Antibody variants against a Bacteroidota acylphosphatase

The target is acylphosphatase from Bacteroidota: MKHLNIIITGKVQGVGFRETTKIIANQMMVTGFVRNEKDGSVYIEAEGENVFLEEFVNWCHEGPDRSRVENVAVSDGEVKNYRNFEILRK

The starting antibody Fv, with heavy (HC) and light (LC) chains each numbered sequentially, is: VH: QVQLVQSGAEVKKPGSSVKVSCKASGGTFREYAYHWVRQAPGQGLEWMGGILPFFDTEDYNQRFKGRVTITADESTSTAYMELSSLRSEDTAVYYCARNLDMLTSSRRIAYWGQGTLVTVSS VL: DIVMTQTPLSLSVTPGQPASISCRSSQSLPVRAGRIRLHWYLQKPGQSPQLLIYFASKRASGVPDRFSGSGSGTDFTLKISRVEAEDVGVYYCMQDDQLPPTFGQGTKLEIK

Predicted starting complex, target first:
């Protein structure tokens, strides 16, 4: 069980990123959340087993149809034991 | 196991249309993008367009100027490509292909059908 | 459209010898999310294309380690360290950074 903080930049808002991320996270048994940031980025906190987190991050580099992911910044964080994967609003 | 099975070879006259089918198995049909790529005899590969059923989105190569229509039928897990106003230079093998990754704009095309020969002659 | 230009268009190699295929794009292919959207395909005689290398340098599943890819900007290279008989076919580079995705014209590899 690990915790990752993920910042995704590019053409990543208004393209179904959050909704698609939730689908992918659920298939990979990843918990946490996704939200849009004011600066145009997408912010994710993701928790899961190492193998599934690696696949989840790999998908983040691709992004959904109509997106153009330019950067994915990943850092480790303290496990918070999220129970599901949620879409958050600001 | 991913498998793409295309409809059989066709012989067409100039000015007519052809519609090629591609039945997909191995995975959730609507969550992957399906592409059409053609190869004229002795020539290279040319991307024609693609569809991602989950988002109901389509992209087309503008070189075909709206002669190509790509559709999908989720109930039969089948993608279709229709090319209209056929010309002799449209004689080619037409491949359907599927993305490796689901729900994505990437075009890492990894799974290919067997190809469908379309011959356009008068 | 981004034009992909391959050289040579044809090469004939003695088994066990190395081979190198060049692919040039008409526009720089940028690094996006640490990746360059440049891929290589092999079409063996009578077969459909198969993915060989993706993101310029990553081998697809089941591809032997004698295949390697490299490059950035406008210049990309596929190398085969020791050519084997099963490597015959036509090699294509493809960019998927911009619509429409485009293929190089192909490089035919033959065994001497």
């Amino acid at each position: 069980m690990k915790h990752l903080n993920i910042i995704i930049t590019g053409k990543v808002q208004g393209v179904g990123f959050r909704e698609t991320t939730k689908i992918i996270a659920n298939q990979m048994m990843v918990t946490g959340f996704v939200r849009n940031e004011k600066d145009g980025s997408v912010y994710i906190e993701a928790e899961g087993e190492n193998v599934f987190l690696e696949e989840f991050v790999n998908w983040c580099h691709e992004g959904p149809d109509r997106s153009r992911v330019e950067n994915v910044a990943v850092s480790d964080g303290e496990v918070k034991n999220y129970r599901n994967f949620e879409i958050l609003r600001k | 196991q991913v498998q793409l099975v295309q409809s059989g070879a066709e012989v067409k006259k100039p000015g007519s249309s052809v519609k090629v089918s591609c039945k997909a198995s191995g995975g959730t049909f609507r969550e992957y993008a399906y592409h059409w790529v053609r190869q004229a005899p002795g020539q290279g590969l040319e991307w024609m367009g693609g569809i991602l059923p989950f988002f109901d989105t389509e992209d087309y190569n503008q070189r075909f100027k709206g002669r190509v229509t790509i559709t999908a039928d989720e109930s039969t897990s089948t993608a279709y490509m229709e090319l209209s106003s056929l010309r002799s230079e449209d004689t080619a093998v037409y491949y359907c292909a599927r993305n490796l990754d689901m729900l994505t704009s990437s075009r890492r095309i990894a799974y290919w059908g067997q190809g469908t020969l379309v011959t356009v002659s008068s | 459209d981004i034009v992909m230009t391959q050289t040579p268009l044809s090469l004939s190699v003695t088994p066990g010898q190395p081979a190198s295929i060049s692919c040039r794009s008409s526009q720089s292919l940028p690094v996006r999310a640490g990746r360059i959207r440049l891929h290589w395909y092999l079409q063996k005689p009578g077969q459909s294309p198969q993915l060989l290398i993706y993101f310029a340098s990553k081998r697809a599943s089941g591809v032997p380690d004698r295949f390697s890819g490299s490059g950035s900007g406008t210049d990309f290279t596929l190398k085969i360290s020791r050519v084997e008989a099963e490597d015959v076919g036509v090699y294509y580079c493809m960019q998927d950074d911009q619509l429409p995705p485009t293929f190089g014209q192909g490089t035919k590899l033959e065994i001497k």

Every structure and every effect on binding described here is a computer prediction, not a measurement.

What does LC R35T do to the starting design? In candidate 1, threonine replaces a CDR-L1 arginine that hydrogen bonds to target N58, rests against H61 and forms a salt bridge with E62.

Result: The model finds this candidate much less likely to bind, and the starting design remains the current lead. No reliable binding pose emerges, so there are no new contacts to inspect. Threonine is short and neutral, and probably cannot replace either the reach or the charge of arginine.

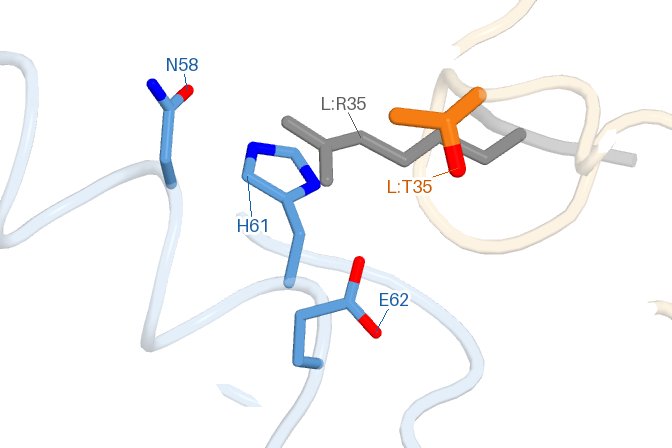
LC R35T is shown with the old side chain in gray, the new one in orange and target N58, H61 and E62 in blue. In every panel, a dashed line is a polar contact in that particular model; some don't hold up in repeat predictions, and the text doesn't count them.

How does HC A33R fare? Candidate 2 puts a long, positively charged side chain in CDR-H1, where alanine makes no consistent contact with the target.

Result: Binding is more likely by the model, and this candidate becomes the current lead. HC R33 forms a salt bridge with target D65. New hydrogen bonds also link HC L103 to target W59, and HC T104 and S105 to target E62, while HC T57, E58 and D59 lose contact with target R66. Pairing a positive charge with the acidic target loop plausibly outweighs those losses.

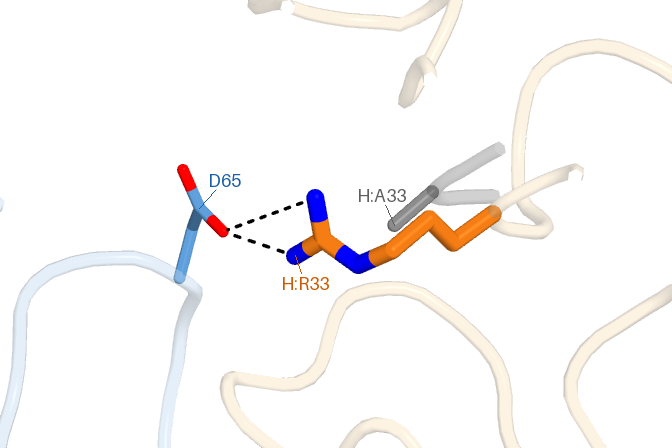
HC A33R is shown with target D65.

What happens with HC L103G + S105E? Candidate 3 changes two CDR-H3 residues. HC L103 lies against target T20, I23 and I24 and makes a backbone hydrogen bond to W59. HC S105 hydrogen bonds to the target backbone at E62 and G63 and touches D65.

Result: This pair is predicted to be far less likely to bind and is dropped. The model cannot place the antibody with confidence. Glycine removes a hydrophobic side chain from a target helix, and glutamate brings negative charge near target E62 and D65. Either could be harmful, and this candidate does not separate them.

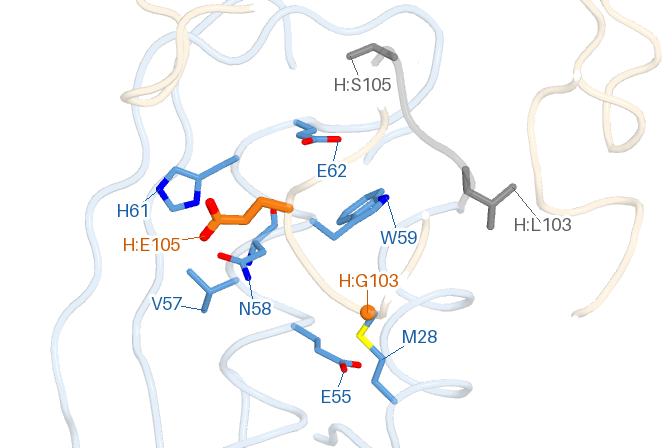
HC L103G + S105E is laid onto the earlier design's pose, with target M28, E55, V57, N58, W59, H61 and E62 drawn.

What is the effect of HC T57I + LC A33S, candidate 4? HC T57, in CDR-H2, hydrogen bonds to target D65. LC A33, in CDR-L1, sits against target H61 and V69 and shares a backbone hydrogen bond with E70.

Result: By the model, the candidate is more likely to bind, and both mutations pass into the current lead. HC I57 leans on target D65 without the hydrogen bond. LC S33 keeps the alanine's contacts and adds hydrogen bonds to target H61. Elsewhere, HC R107 gains a salt bridge with target D65, and HC L52 no longer touches that residue. The added polar contacts may explain the gain, but neither mutation can be credited alone.

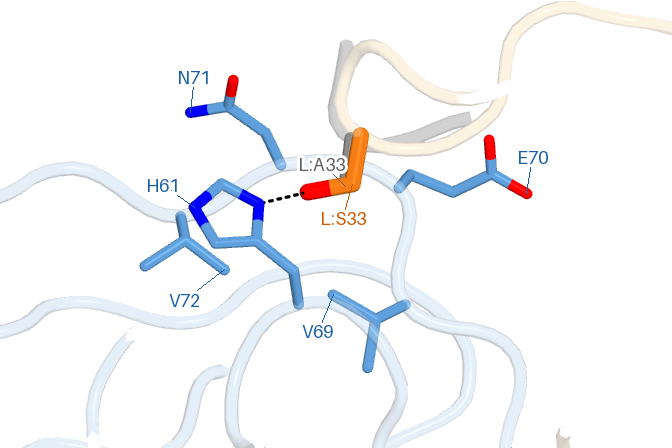
LC A33S is shown with target H61, V69, E70, N71 and V72.

How does the interface respond to HC S105W? Candidate 5 substitutes tryptophan for the serine that bonds to the backbone of target E62 and G63 and lies against D65.

Result: Predicted binding becomes much less likely, so the serine stays. Tryptophan still bonds to the target E62 backbone and touches P64 and D65, but the backbone bond with G63 is gone. LC S33 also stops resting against target H61, and LC F55 against target E62. The broad, rigid ring probably disturbs how the antibody sits on this loop.

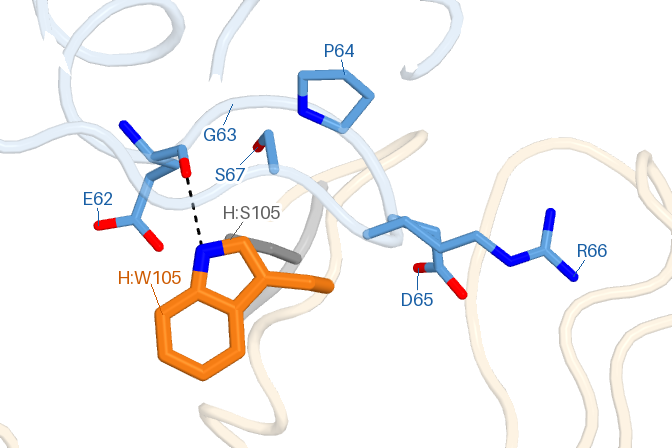
HC S105W is shown with target E62, G63, P64, D65, R66 and S67.

What follows from LC R35Y, candidate 6? In the current lead, this arginine lies against target H61 and forms a salt bridge with E62.

Result: The tyrosine variant is far less likely to bind, according to the model, and is set aside. It keeps the contact with target H61 but loses the salt bridge, and HC E31 loses its hydrogen bond to target Q27. Together with the threonine variant, this suggests that the position needs positive charge and that touching H61 is not enough.

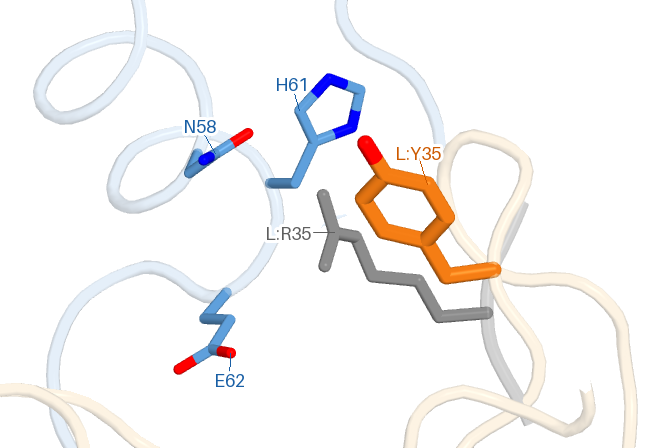
LC R35Y is shown with target N58, H61 and E62.

How does HC E31F compare with the current lead? Candidate 7 puts phenylalanine in place of a CDR-H1 glutamate that hydrogen bonds to target Q27.

Result: The model rates it more likely to bind, and it becomes the current lead. The ring settles against target I23 and Q27, one helical turn apart. Covering this partly hydrophobic surface seems to be worth more than the hydrogen bond, and removing a negative charge may also help against an acidic site.

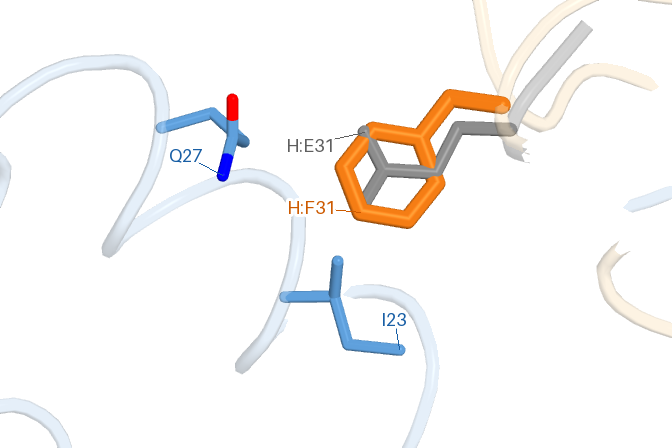
HC E31F is shown with target I23 and Q27.

What does HC S105Q change? In candidate 8, glutamine replaces the CDR-H3 serine that hydrogen bonds to the backbone of target E62 and G63.

Result: This candidate is computed to be more likely to bind and takes over as the current lead. Glutamine preserves those bonds, lies along target P64 and D65, and hydrogen bonds to both the backbone and side chain of S67. Unlike tryptophan, it is slim and flexible, which probably lets it reach new partners while keeping the backbone pairing with G63.

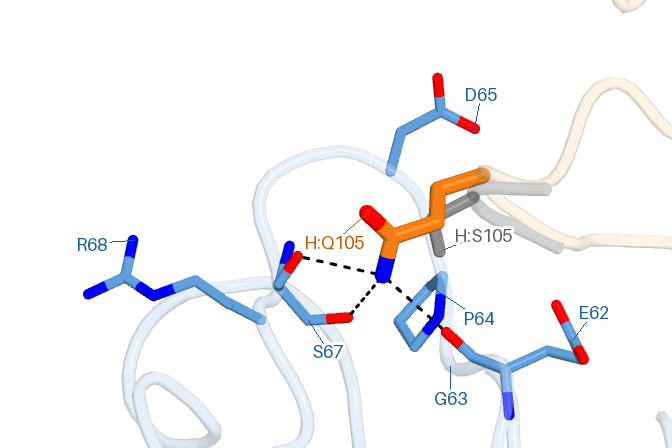
HC S105Q is shown with target E62, G63, P64, D65, S67 and R68.

What comes of HC Q105S + LC S33P, candidate 9? HC Q105 hydrogen bonds to target E62, G63 and S67 and touches P64 and D65. LC S33 hydrogen bonds to target H61 and sits against H61 and V69.

Result: Binding is much less likely in the model, and neither mutation is kept. HC S105 retains only the bonds to target E62 and G63, and LC P33 makes no lasting contact. Proline lacks both a hydroxyl and a backbone NH, and may also reshape the loop. Its share of the loss is uncertain, because the HC mutation undoes the gain of candidate 8.

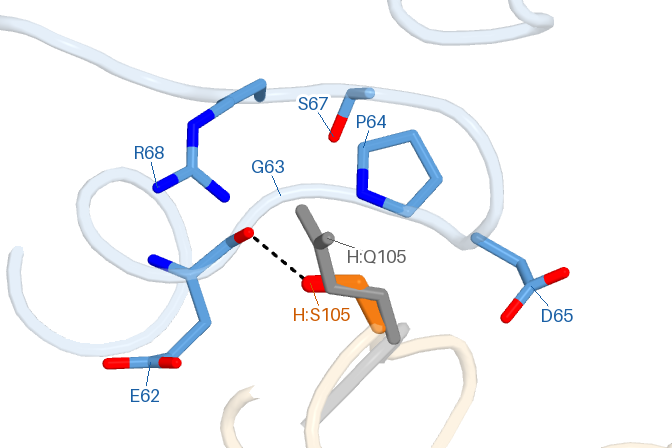
HC Q105S is shown with target E62, G63, P64, D65, S67 and R68.

Where does HC S106G leave the design? Candidate 10 removes the side chain of a CDR-H3 serine that only grazes target E62.

Result: The model finds it about as likely to bind, and the current lead is unchanged. Glycine has similarly faint contact with target E62, so the serine hydroxyl appears to contribute little.

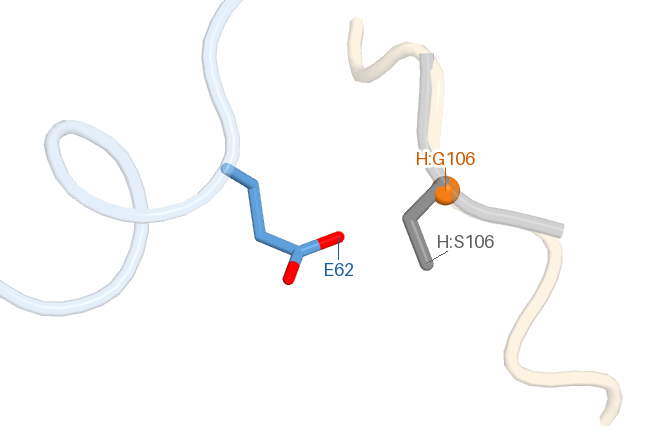
HC S106G is shown with target E62.

How does HC R33Y fare? Candidate 11 places tyrosine where arginine forms a salt bridge with target D65.

Result: By the model, this variant is far less likely to bind, so arginine is retained. Tyrosine scarcely reaches target D65. HC F31 loses contact with target Q27, HC Q105 loses a hydrogen bond to target S67, and LC R37 loses its salt bridge with target E62. New contacts from HC I57 to target R66, and from HC T104 and R108 to target E62, apparently do not compensate. Arginine does better than both alanine and tyrosine here, which points to the charge pairing as the useful feature.

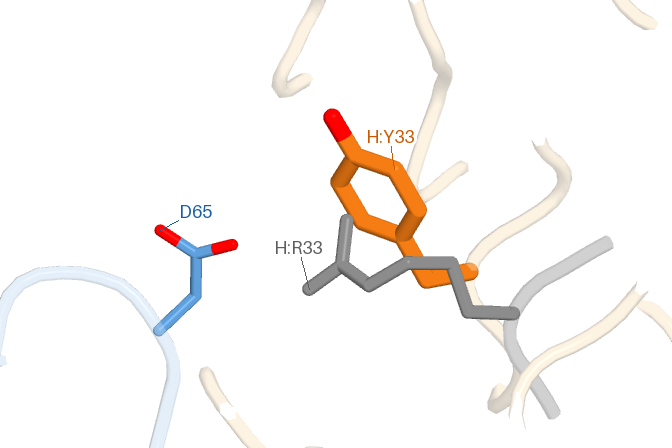
HC R33Y is shown with target D65.

What happens with LC R37K, candidate 12? The arginine at this CDR-L1 position forms a salt bridge with target E62.

Result: The predicted likelihood of binding stays about the same, and the current lead keeps its arginine. Lysine makes the same salt bridge, suggesting that either positively charged side chain can serve.

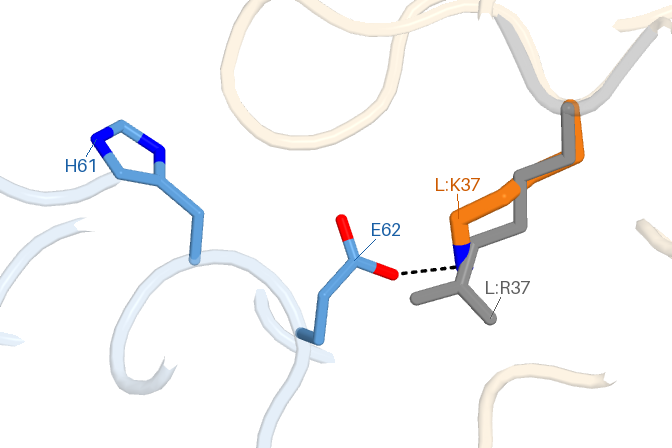
LC R37K is shown with target H61 and E62.

What is the effect of HC Q105I + LC S33Y? Candidate 13 replaces the glutamine that bonds to target E62, G63 and S67, along with the serine that bonds to target H61 and touches V69.

Result: The model judges the pair much less likely to bind, and it is not carried forward. HC I105 keeps only the backbone bond with target G63 and contact with D65. LC Y33 touches target H61 without hydrogen bonding. Among other shifts, HC F55 gains contact with target P64, HC F31 leaves target Q27, and HC T104 bonds to target E62 instead of G63. Lost hydrogen bonds and the bulk of tyrosine are plausible causes, though the two mutations are not tested separately.

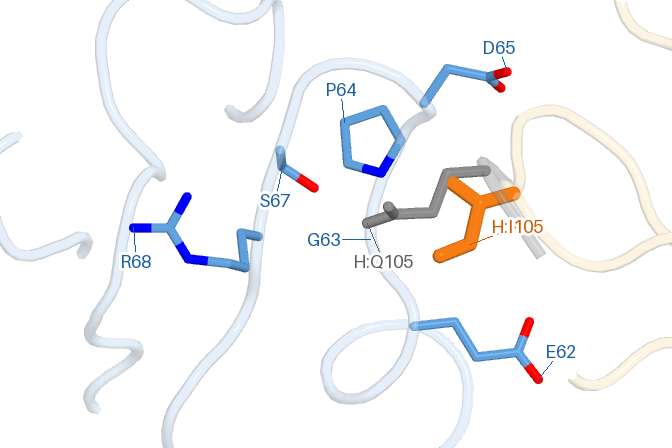
HC Q105I is shown with target E62, G63, P64, D65, S67 and R68.

What does HC F54M do? In candidate 14, methionine replaces a CDR-H2 phenylalanine that rests on target I23.

Result: Binding is predicted to be about equally likely, and phenylalanine stays. Methionine also rests on target I23, so a hydrophobic side chain without a ring seems sufficient. HC Q105 loses its hydrogen bonds to target S67, and the contacts do not explain why this carries no clear cost.

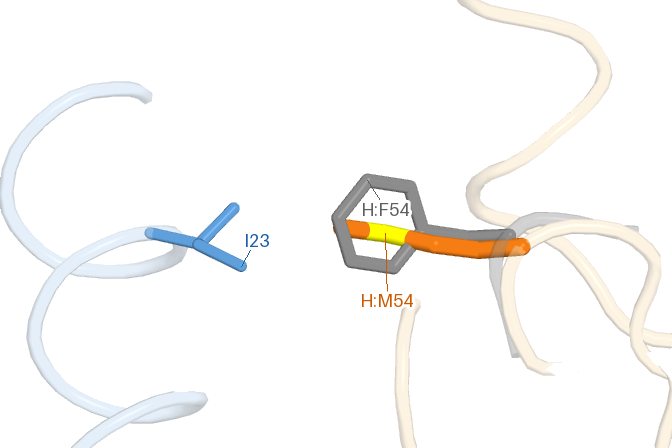
HC F54M is shown with target I23.

How does LC S33N compare with the current lead? Candidate 15 puts asparagine in place of the serine that hydrogen bonds to target H61 and lies against H61 and V69.

Result: It is less likely to bind, by the model, and is not kept. Asparagine still hydrogen bonds to target H61 and touches H61, V69 and now E70. However, HC T104 loses its bond to the target G63 backbone, and LC F55 loses contact with target E62. The larger side chain may fit locally while nudging other parts of the interface apart.

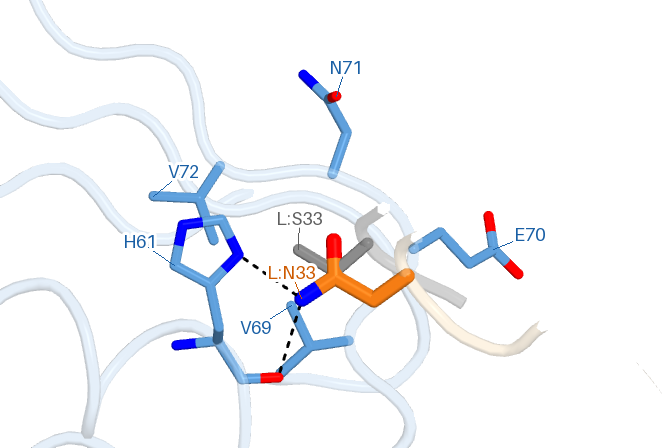
LC S33N is shown with target H61, V69, E70, N71 and V72.

The best design overall is candidate 8, which carries HC E31F + A33R + T57I + S105Q and LC A33S. The model is confident in its interface and finds it much more likely to bind than the starting design.

Its sequence is: VH: QVQLVQSGAEVKKPGSSVKVSCKASGGTFRFYRYHWVRQAPGQGLEWMGGILPFFDIEDYNQRFKGRVTITADESTSTAYMELSSLRSEDTAVYYCARNLDMLTQSRRIAYWGQGTLVTVSS VL: DIVMTQTPLSLSVTPGQPASISCRSSQSLPVRSGRIRLHWYLQKPGQSPQLLIYFASKRASGVPDRFSGSGSGTDFTLKISRVEAEDVGVYYCMQDDQLPPTFGQGTKLEIK

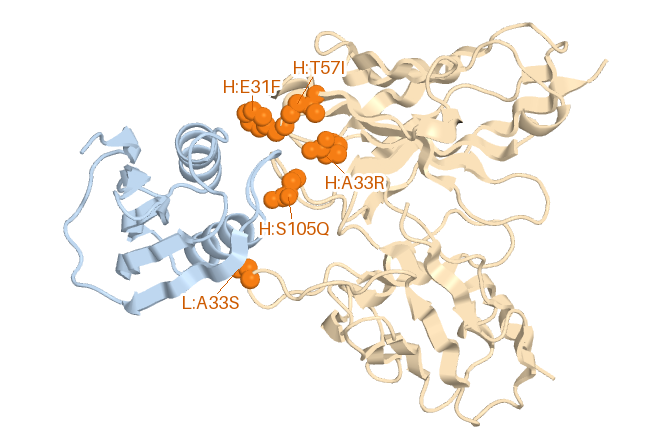
The whole final complex is shown with the target in pale blue, the binder in pale orange and the side chains that differ from the start as orange spheres.

Against this target, the predictions favor positive charge facing its acidic residues. HC R33 and R107 pair with target D65, while LC R35 and R37 pair with target E62, and lysine does about as well at LC 37. On the target helix bearing T20, I23, I24 and Q27, they favor hydrophobic side chains, supplied by HC F31, F54, M102 and L103. Methionine is tolerated at HC 54, while HC M102 and L103 are not tested individually.

Along the target stretch from E62 to S67, the predictions favor a flexible, polar glutamine at HC 105. Beside target H61 they favor a small residue such as serine at LC 33, which enters together with HC I57. HC 106 appears to need no side chain. They argue against neutral replacements for HC R33 or LC R35, tryptophan at HC 105 and asparagine at LC 33. Glycine at HC 103, glutamate or isoleucine at HC 105, and proline or tyrosine at LC 33 also look best avoided, though that evidence comes only from paired mutations.